# Mutating a minibinder against THEM4

The target was the acyl-coenzyme A thioesterase THEM4 from Bacteroidia.

Target sequence: MRKITNPFSHAADNGAYNCFGCSPANEHGLHLEFWEDGDELVAKWQPQNEYEGWIGVLHGGIQATLMDEAAAWLVFVKMKTSGVTSFLNVSYSKPVHISKGEITIRARLMAIEKHIASIECILQDGDGRACAKAEAGYFCFPEKIARAKYNYPGADAFTPE

Starting binder: FVDTDGLTDEPALDLAIMALDFAEFQDRLSDEVRNELIDIADSYGYVLQFEGDGFRLRRKPPQ

This is the structural model for those sequences.
Amino acid sequence: MRKITNPFSHAADNGAYNCFGCSPANEHGLHLEFWEDGDELVAKWQPQNEYEGWIGVLHGGIQATLMDEAAAWLVFVKMKTSGVTSFLNVSYSKPVHISKGEITIRARLMAIEKHIASIECILQDGDGRACAKAEAGYFCFPEKIARAKYNYPGADAFTPE
Amino acid sequence: FVDTDGLTDEPALDLAIMALDFAEFQDRLSDEVRNELIDIADSYGYVLQFEGDGFRLRRKPPQ
């Protein structure tokens, strides 16, 4: 797996980047980090008791946030632009026990229909069991518009060299 | 319908292509996408209006 650089980190230092999912400057955020593994976008996250729903079980809303963020980063890295989430459909099949340790989210591009990307995310608990799945729909902007309006830094900024 | 008032510059063409894609797939897309396209158009000096299965694109009037 190749680790993906967070090119927004300079804006975080100035308070201009406070994403709940991935900004290192958000004190209450999730601080997600990302990797490429072939055609997949991989996120890894150590769960903490502050994010439980039922005792010892990761809140379903946090699981959705993790998968939504992984889908967004797939758009940055694989689609080489930014977009807007149209929908996120989540199905939960097993509880995510925080005591099992680090969670893995794998995002994969399923289809492209003109500007629309369909992305599947699988969330695995610390034992590697698939516990939740999401289908995300993204409307992807032309890169010029992503750079001009949404501060997209270009695909090379995520994977220098 | 598609009504771009004969606009042919690069931002207008990009907006028109995005608006066509939204209109074609709007049953599968949220109103947030619609609102974002309208906001993008505004930032480039255009008015984008969706109507039924089509859209109208116009340059903003001068002040």
């Amino acid at each position: 797996m190749r680790k993906i650089t967070n090119p927004f980190s300079h804006a975080a230092d100035n308070g201009a980047y406070n994403c709940f999912g991935c900004s290192p400057a958000n004190e209450h955020g999730l601080h997600l980090e990302f990797w490429e593994d072939g055609d997949e976008l991989v996120a890894k996250w150590q769960p903490q008791n502050e994010y439980e729903g039922w005792i010892g079980v990761l809140h379903g809303g946090i699981q959705a946030t993790l998968m939504d963020e992984a889908a967004a980063w797939l758009v940055f890295v694989k689609m080489k632009t930014s977009g807007v989430t149209s929908f996120l459909n989540v199905s939960y099949s097993k509880p995510v026990h925080i005591s099992k340790g680090e969670i893995t989210i794998r995002a994969r591009l399923m289809a492209i229909e003109k500007h629309i990307a369909s992305i599947e995310c699988i969330l695995q608990d610390g034992d590697g069991r698939a516990c939740a799945k999401a289908e995300a729909g993204y409307f992807c902007f032309p890169e010029k518009i992503a750079r001009a309006k949404y501060n997209y830094p270009g695909a090379d900024a995520f994977t220098p060299e | 319908f598609v009504d771009t008032d004969g606009l042919t510059d690069e931002p207008a063409l990009d907006l028109a292509i995005m608006a066509l894609d939204f209109a074609e797939f709007q049953d599968r897309l949220s109103d947030e996408v619609r609102n974002e396209l309208i906001d993008i158009a505004d930032s480039y000096g255009y008015v984008l209006q969706f109507e039924g299965d089509g859209f109208r694109l116009r340059r903003k009037p001068p002040q």

Every structure and binding outcome here was predicted by computer, and none was measured in an experiment.

Step 1. The form of the binder with L to Q at position 29 was predicted to grip the target less tightly. A nonpolar loop residue became polar, but neither version could be placed reliably on the target, so contacts could not explain the loss. The starting design remained the incumbent, the best so far.

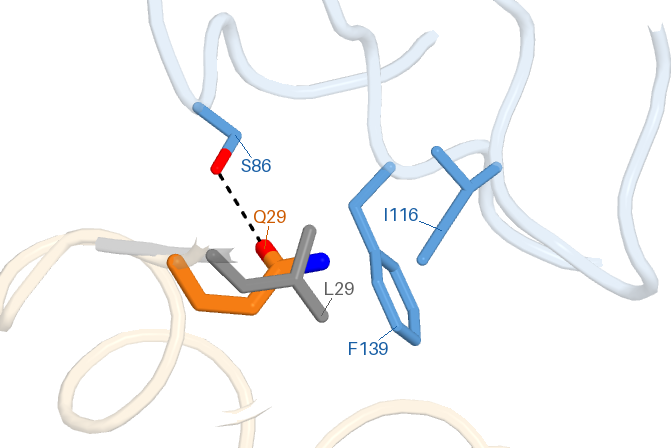
L to Q at position 29, with the old side chain in gray, the new in orange and target residues S86, I116 and F139 in blue. Here and below, any dashes link polar atoms that lie close in one sampled model; a bond that most other predictions lack is treated as absent in the text.

Step 2. Where Y to F at position 44 was made, predicted affinity climbed. The binder now took a definite position, with F44 in its second helix resting against target I145 and A148. Those nonpolar side chains probably suited a ring without a hydroxyl. This became the incumbent.

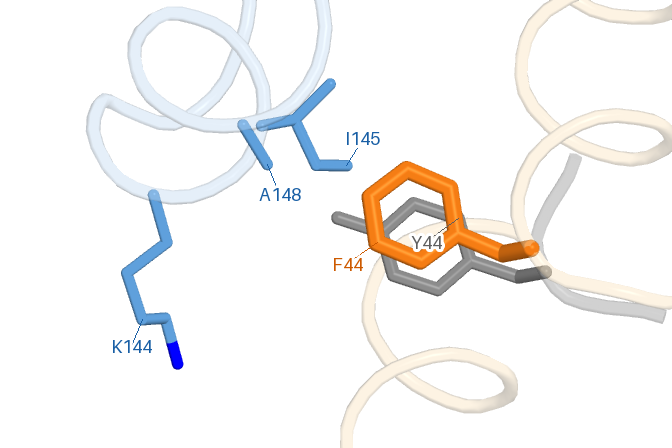
Y to F at position 44, with target K144, I145 and A148.

Step 3. Once E to V at position 36 was made, the modelled interaction was preserved. Glutamate had touched target F141 and hydrogen-bonded to Y150, while valine lay against V84 and F141. Nonpolar contact may have offset the lost bond. The incumbent stayed.

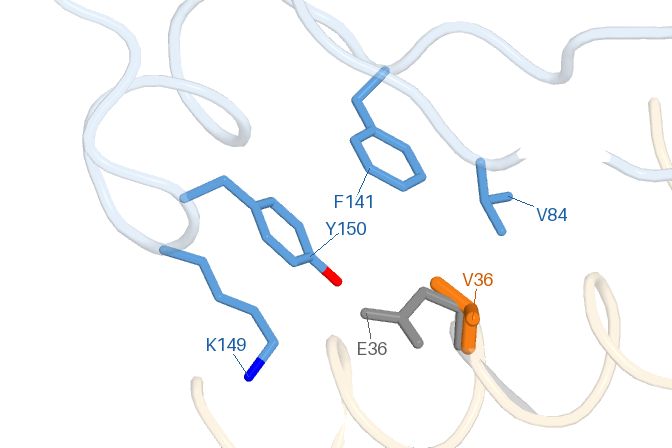
E to V at position 36, with target V84, F141, K149 and Y150.

Step 4. Under the mutation E to R at position 32, predicted binding was strongly favoured. Arginine, in the second helix, kept the contact with target V84 and added a hydrogen bond to the backbone of T85. Binder S30 also gained a hydrogen bond to target S86, and binder E36 reached V84. Better engagement of this target strand likely explained the gain, and the mutation was kept.

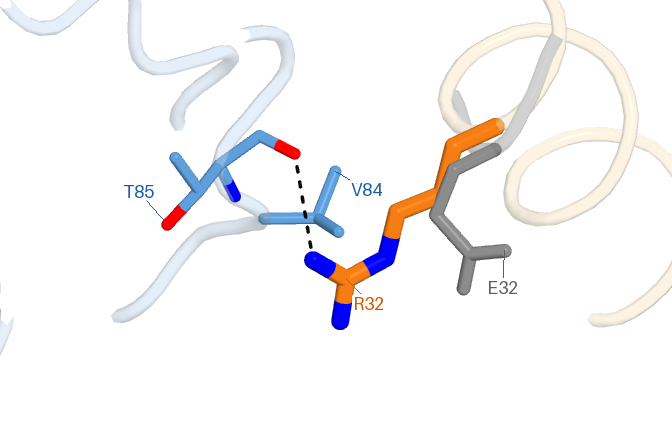
E to R at position 32, with target V84 and T85.

Step 5. With I to D at position 17 introduced, computed affinity held steady. Aspartate, in the first helix, leaned on target H115, which isoleucine had only grazed. Binder D21 gained a salt bridge to target K114 and a hydrogen bond to the H115 backbone, but binder F25 lost touch with K114. These shifts may have cancelled out, and the incumbent stayed.

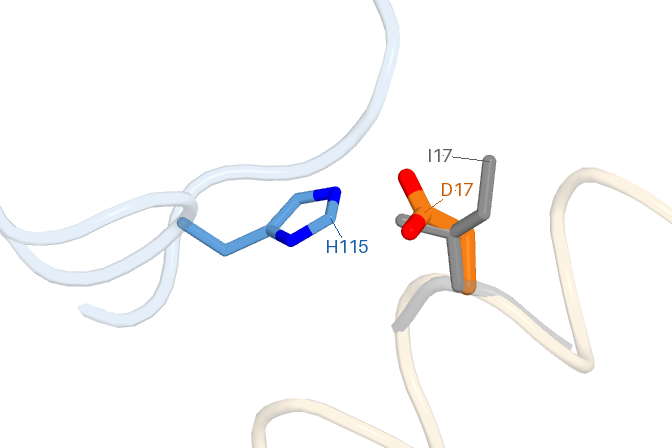
I to D at position 17, with target H115.

Step 6. The form with F to I at position 22 was predicted to grip far less tightly. Isoleucine actually made fuller contact with target F139, and the binder gained contacts with K144 and K149. However, binder D14 lost target P142, and binder D21 lost its packing against H115 and F139. The ring may have helped seat the first helix, and it was retained.

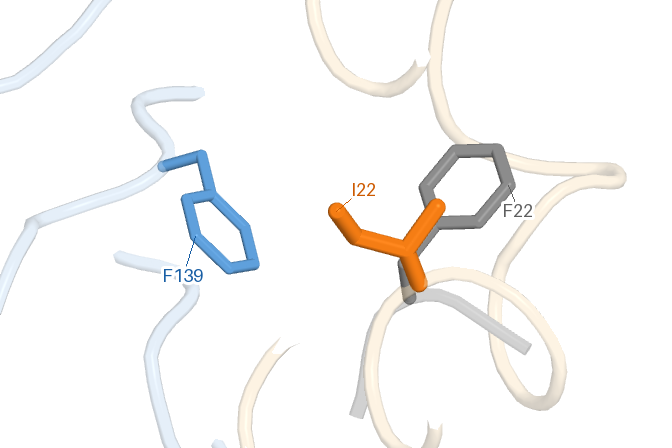
F to I at position 22, with target F139.

Step 7. Where I to D at position 17 and D to T at position 21 were made together, predicted affinity climbed. D17 hydrogen-bonded to target H115, as D21 had before. T21 still touched target K114, H115 and F139 and added I116, although binder M18 lost target I145. Since D17 alone had been neutral, threonine seemed to make the difference, alone or in partnership, perhaps because its methyl group suited I116. Both mutations were carried forward.

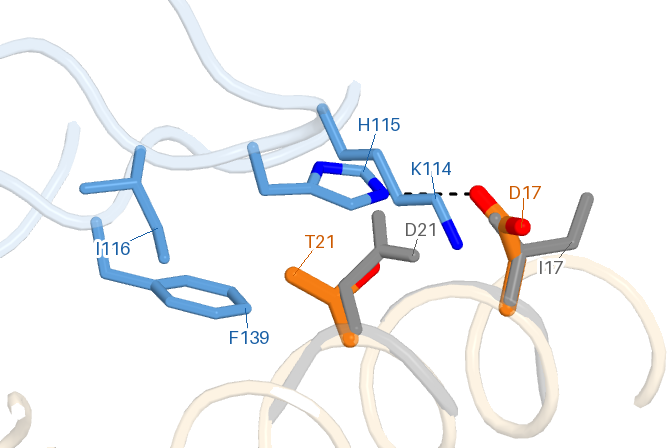
D to T at position 21 and I to D at position 17, with target K114, H115, I116 and F139.

Step 8. Once L to I at position 15 and S to W at position 43 were made, the modelled interaction was strengthened. I15 brushed target I145, whereas leucine had made no lasting contact. W43 gave up serine's hydrogen bond to target K149 but lay across A148 and K149, and binder D39 lost its salt bridge to that lysine. The broad ring plausibly covered more nonpolar surface, but neither mutation was tested alone. Both joined the incumbent.

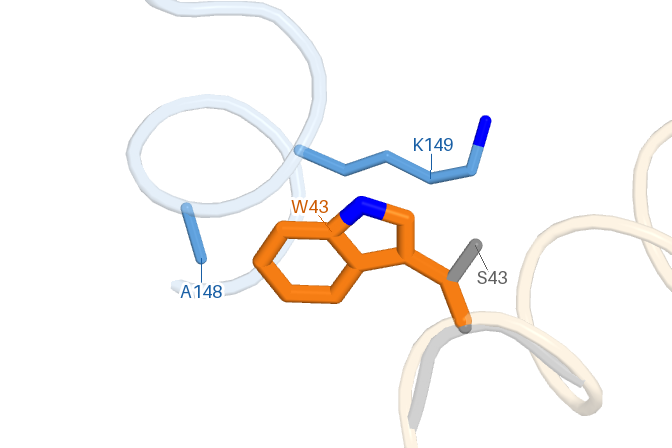
S to W at position 43, with target A148 and K149.

Step 9. Under the pairing of M to L at position 18 and R to M at position 28, predicted binding was strongly disfavoured. Leucine kept target H115, F139 and P142 but no longer reached F141. At position 28, a salt bridge to target E113 gave way to glancing contact with S86 and F87. Either loss could have been responsible, and both mutations were dropped.

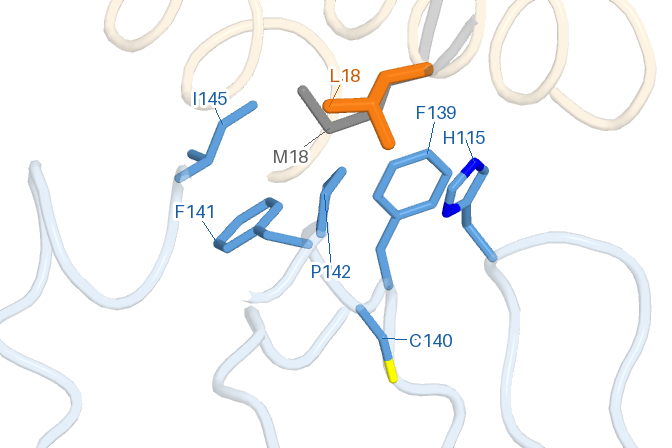
M to L at position 18, with target H115, F139, F141 and P142.

Step 10. With D to L at position 39 introduced, computed affinity held steady. Both side chains merely skimmed target K149, suggesting a peripheral position. The hydrogen bond from binder R32 to target T85, by now absent from the incumbent, returned without evident benefit. The mutation was not kept.

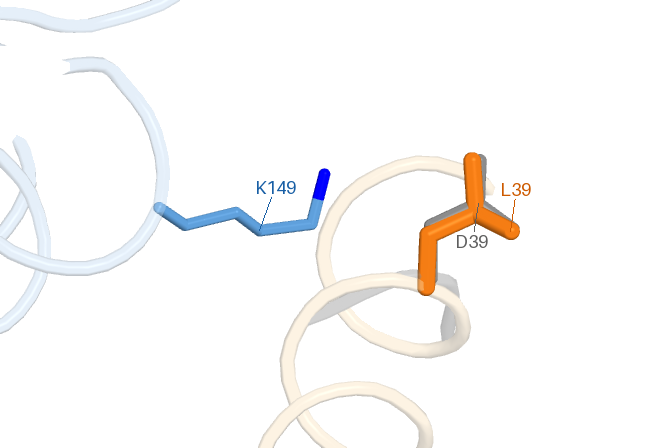
D to L at position 39, with target K149.

Step 11. The form with I to W at position 40 was predicted to grip far less tightly. Both residues sat among target F141, I145, K149 and Y150. With tryptophan there, however, binder E36 no longer nestled against F141 and Y150, and binder F44 lost target A148. The bulky ring probably wedged its neighbours away, and I40 stayed.

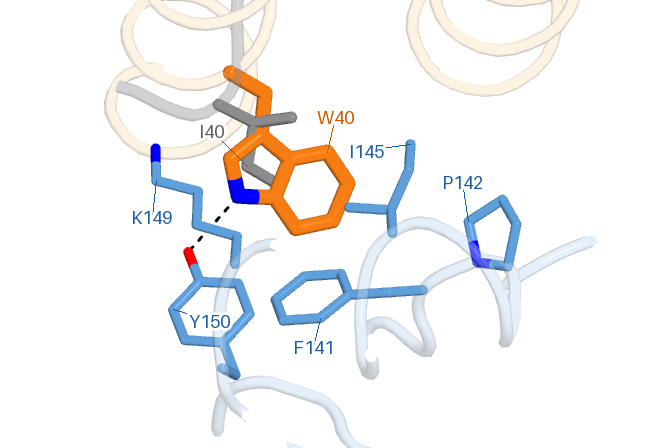
I to W at position 40, with target F141, P142, I145, K149 and Y150.

Step 12. Where R to I at position 32 and F to W at position 44 were made, predicted affinity was preserved. I32 only grazed target T85, and both it and binder E36 lost V84. W44 kept target A148 but lost I145. These thinner contacts did not explain the level result. The incumbent stayed.

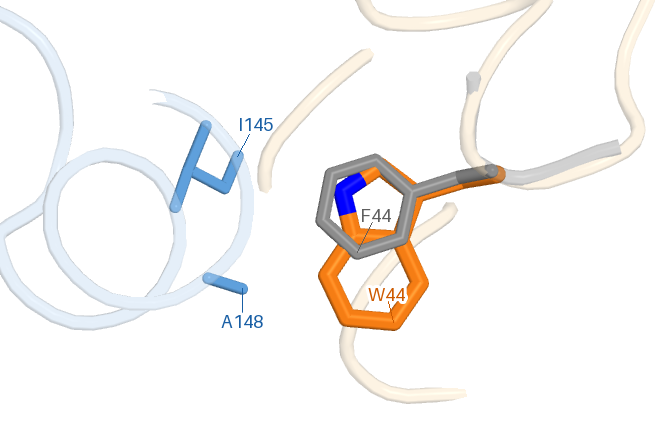
F to W at position 44, with target I145 and A148.

Step 13. Once E to T at position 36 was made, the modelled interaction remained on a par with the incumbent's. Threonine kept target V84 and F141 but lost Y150 and its hydrogen bond, while binder R32 regained its bond to target T85. As in step 3, the Y150 bond looked dispensable. The mutation was not kept.

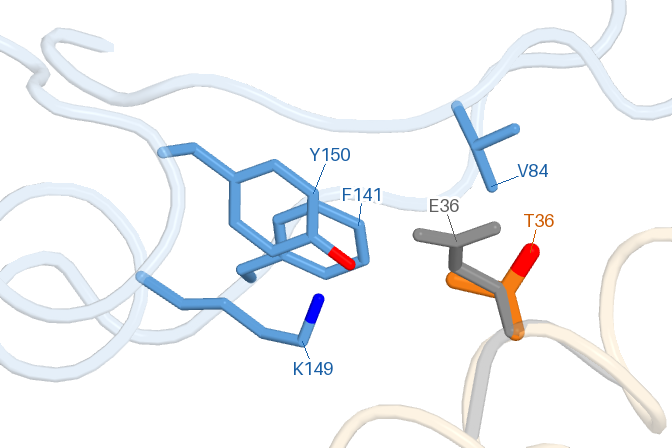
E to T at position 36, with target V84, F141, K149 and Y150.

Step 14. Under the mutation L to F at position 37, predicted binding was strongly disfavoured. Both side chains met target F139, but the larger ring appeared to displace the first helix. Binder D17 lost its hydrogen bond to target H115, and binder M18 traded H115 and F141 for I145. A new contact between binder V33 and target V84 did not compensate, and L37 stayed.

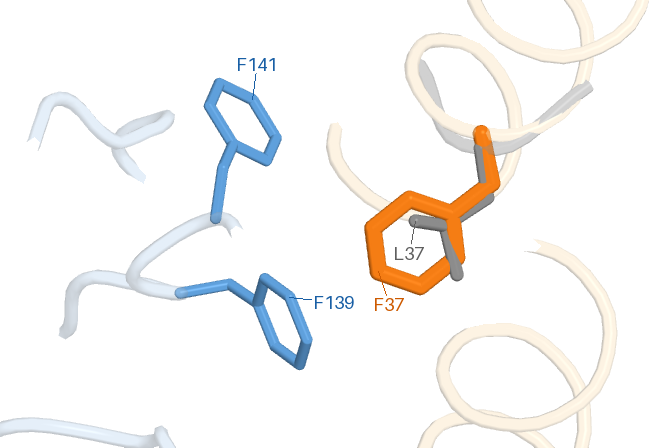
L to F at position 37, with target F139 and F141.

Step 15. With T to V at position 21 and E to I at position 36 introduced, computed affinity fell. V21 kept threonine's target neighbours and I36 lost target Y150, while binder R32 and D39 regained their bonds to target T85 and K149, respectively. Losing Y150 had been tolerated before, which cast suspicion on the missing threonine hydroxyl, but neither mutation was isolated. Both were dropped.

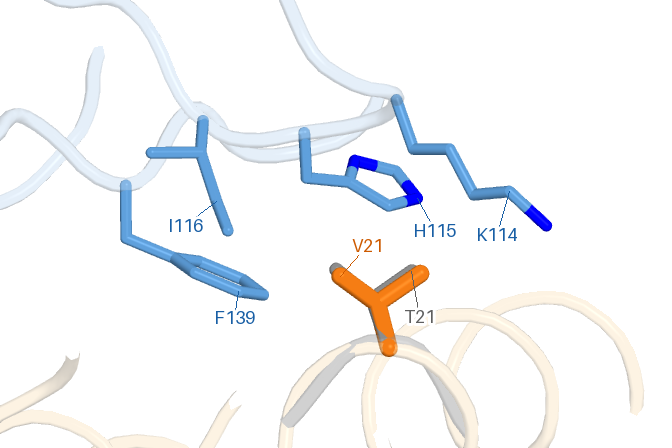
T to V at position 21, with target K114, H115, I116 and F139.

Step 16. The form with D to A at position 14 was predicted to grip about as tightly. Aspartate had rested on target P142, whereas alanine only brushed P142 and I145, and binder R32 again bonded to target T85. The acidic group apparently contributed little. The incumbent stayed.

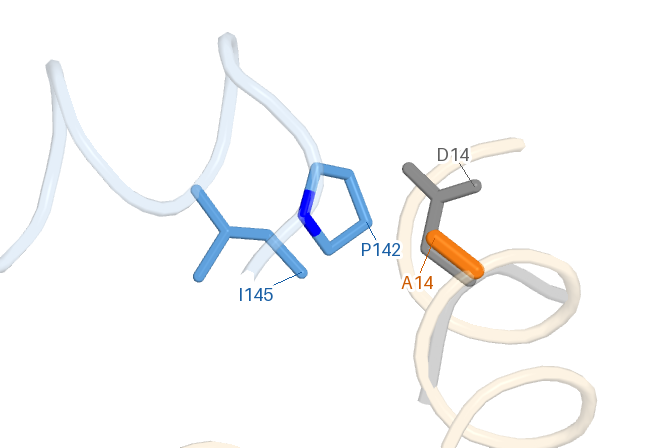
D to A at position 14, with target P142 and I145.

Step 17. Where D to N at position 53 was made, predicted affinity was preserved. This loop residue had no consistent contact with the target in either form, which was probably why removing its charge mattered little. The mutation was not kept.

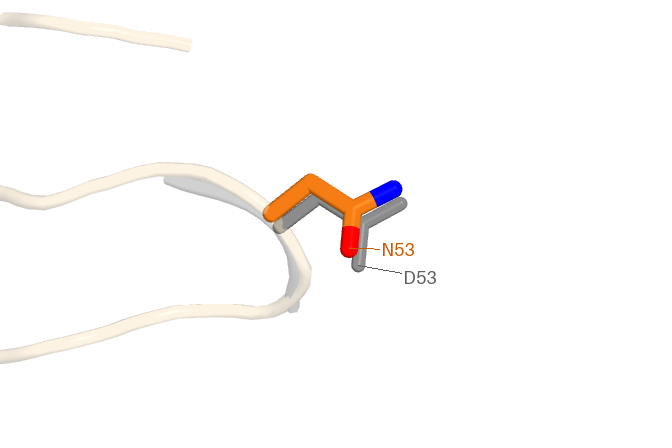
D to N at position 53, with no target residue near enough to draw.

Step 18. Once M to T at position 18 and R to L at position 32 were made, the modelled interaction was severely undermined. M18 had lain among target H115, F139, F141 and P142, and R32 against V84, but now the binder could not be placed reliably. Step 12 had tolerated a nonpolar residue at position 32, making the loss of methionine the likelier, though unproven, cause. The incumbent stayed.

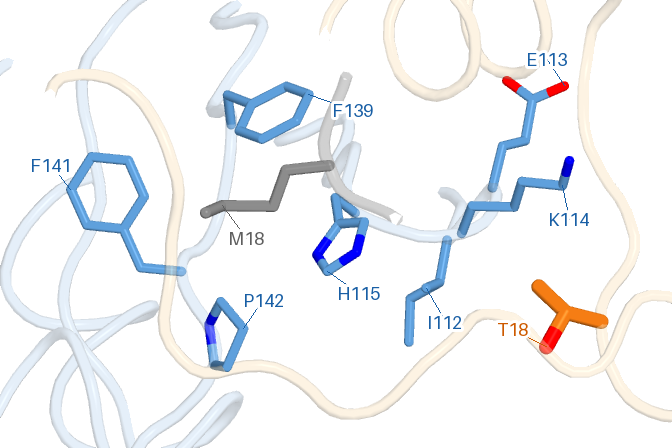
M to T at position 18, overlaid on the incumbent's pose, with target residues including H115, F139, F141 and P142.

The best design came from step 8 and was predicted to bind far better than the start, with a well-defined interface. It carried L to I at position 15, I to D at 17, D to T at 21, E to R at 32, S to W at 43 and Y to F at 44.

Final binder: FVDTDGLTDEPALDIADMALTFAEFQDRLSDRVRNELIDIADWFGYVLQFEGDGFRLRRKPPQ

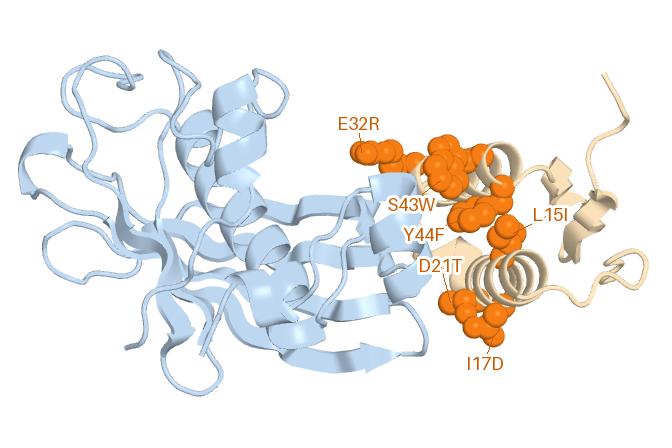
The final complex, with the target in pale blue, the binder in pale orange and side chains that differ from the start as orange spheres.

The predictions favoured a closely fitted nonpolar core over target I116, F139, F141 and I145. On the binder, that meant a long, flexible methionine at 18, leucines at 29 and 37 and isoleucine at 40, apparently supported by the ring of F22. Aromatic residues at binder positions 43 and 44 suited the target helix bearing A148 and K149, with phenylalanine preferred to tyrosine at 44.

Around that core, they favoured polar partners: binder D17 and T21 beside target H115, binder E24 and R28 opposite the charges of target K114 and E113, and binder S30 and R32 along the target strand from V84 to S86. Binder positions 14, 36, 39 and 53 tolerated the single mutations tried. The choices to avoid were glutamate at 32, glutamine at 29, isoleucine at 22 and bulky rings at 37 or 40. Replacing M18, T21 or R28 also looked risky, though that evidence came only from paired mutations.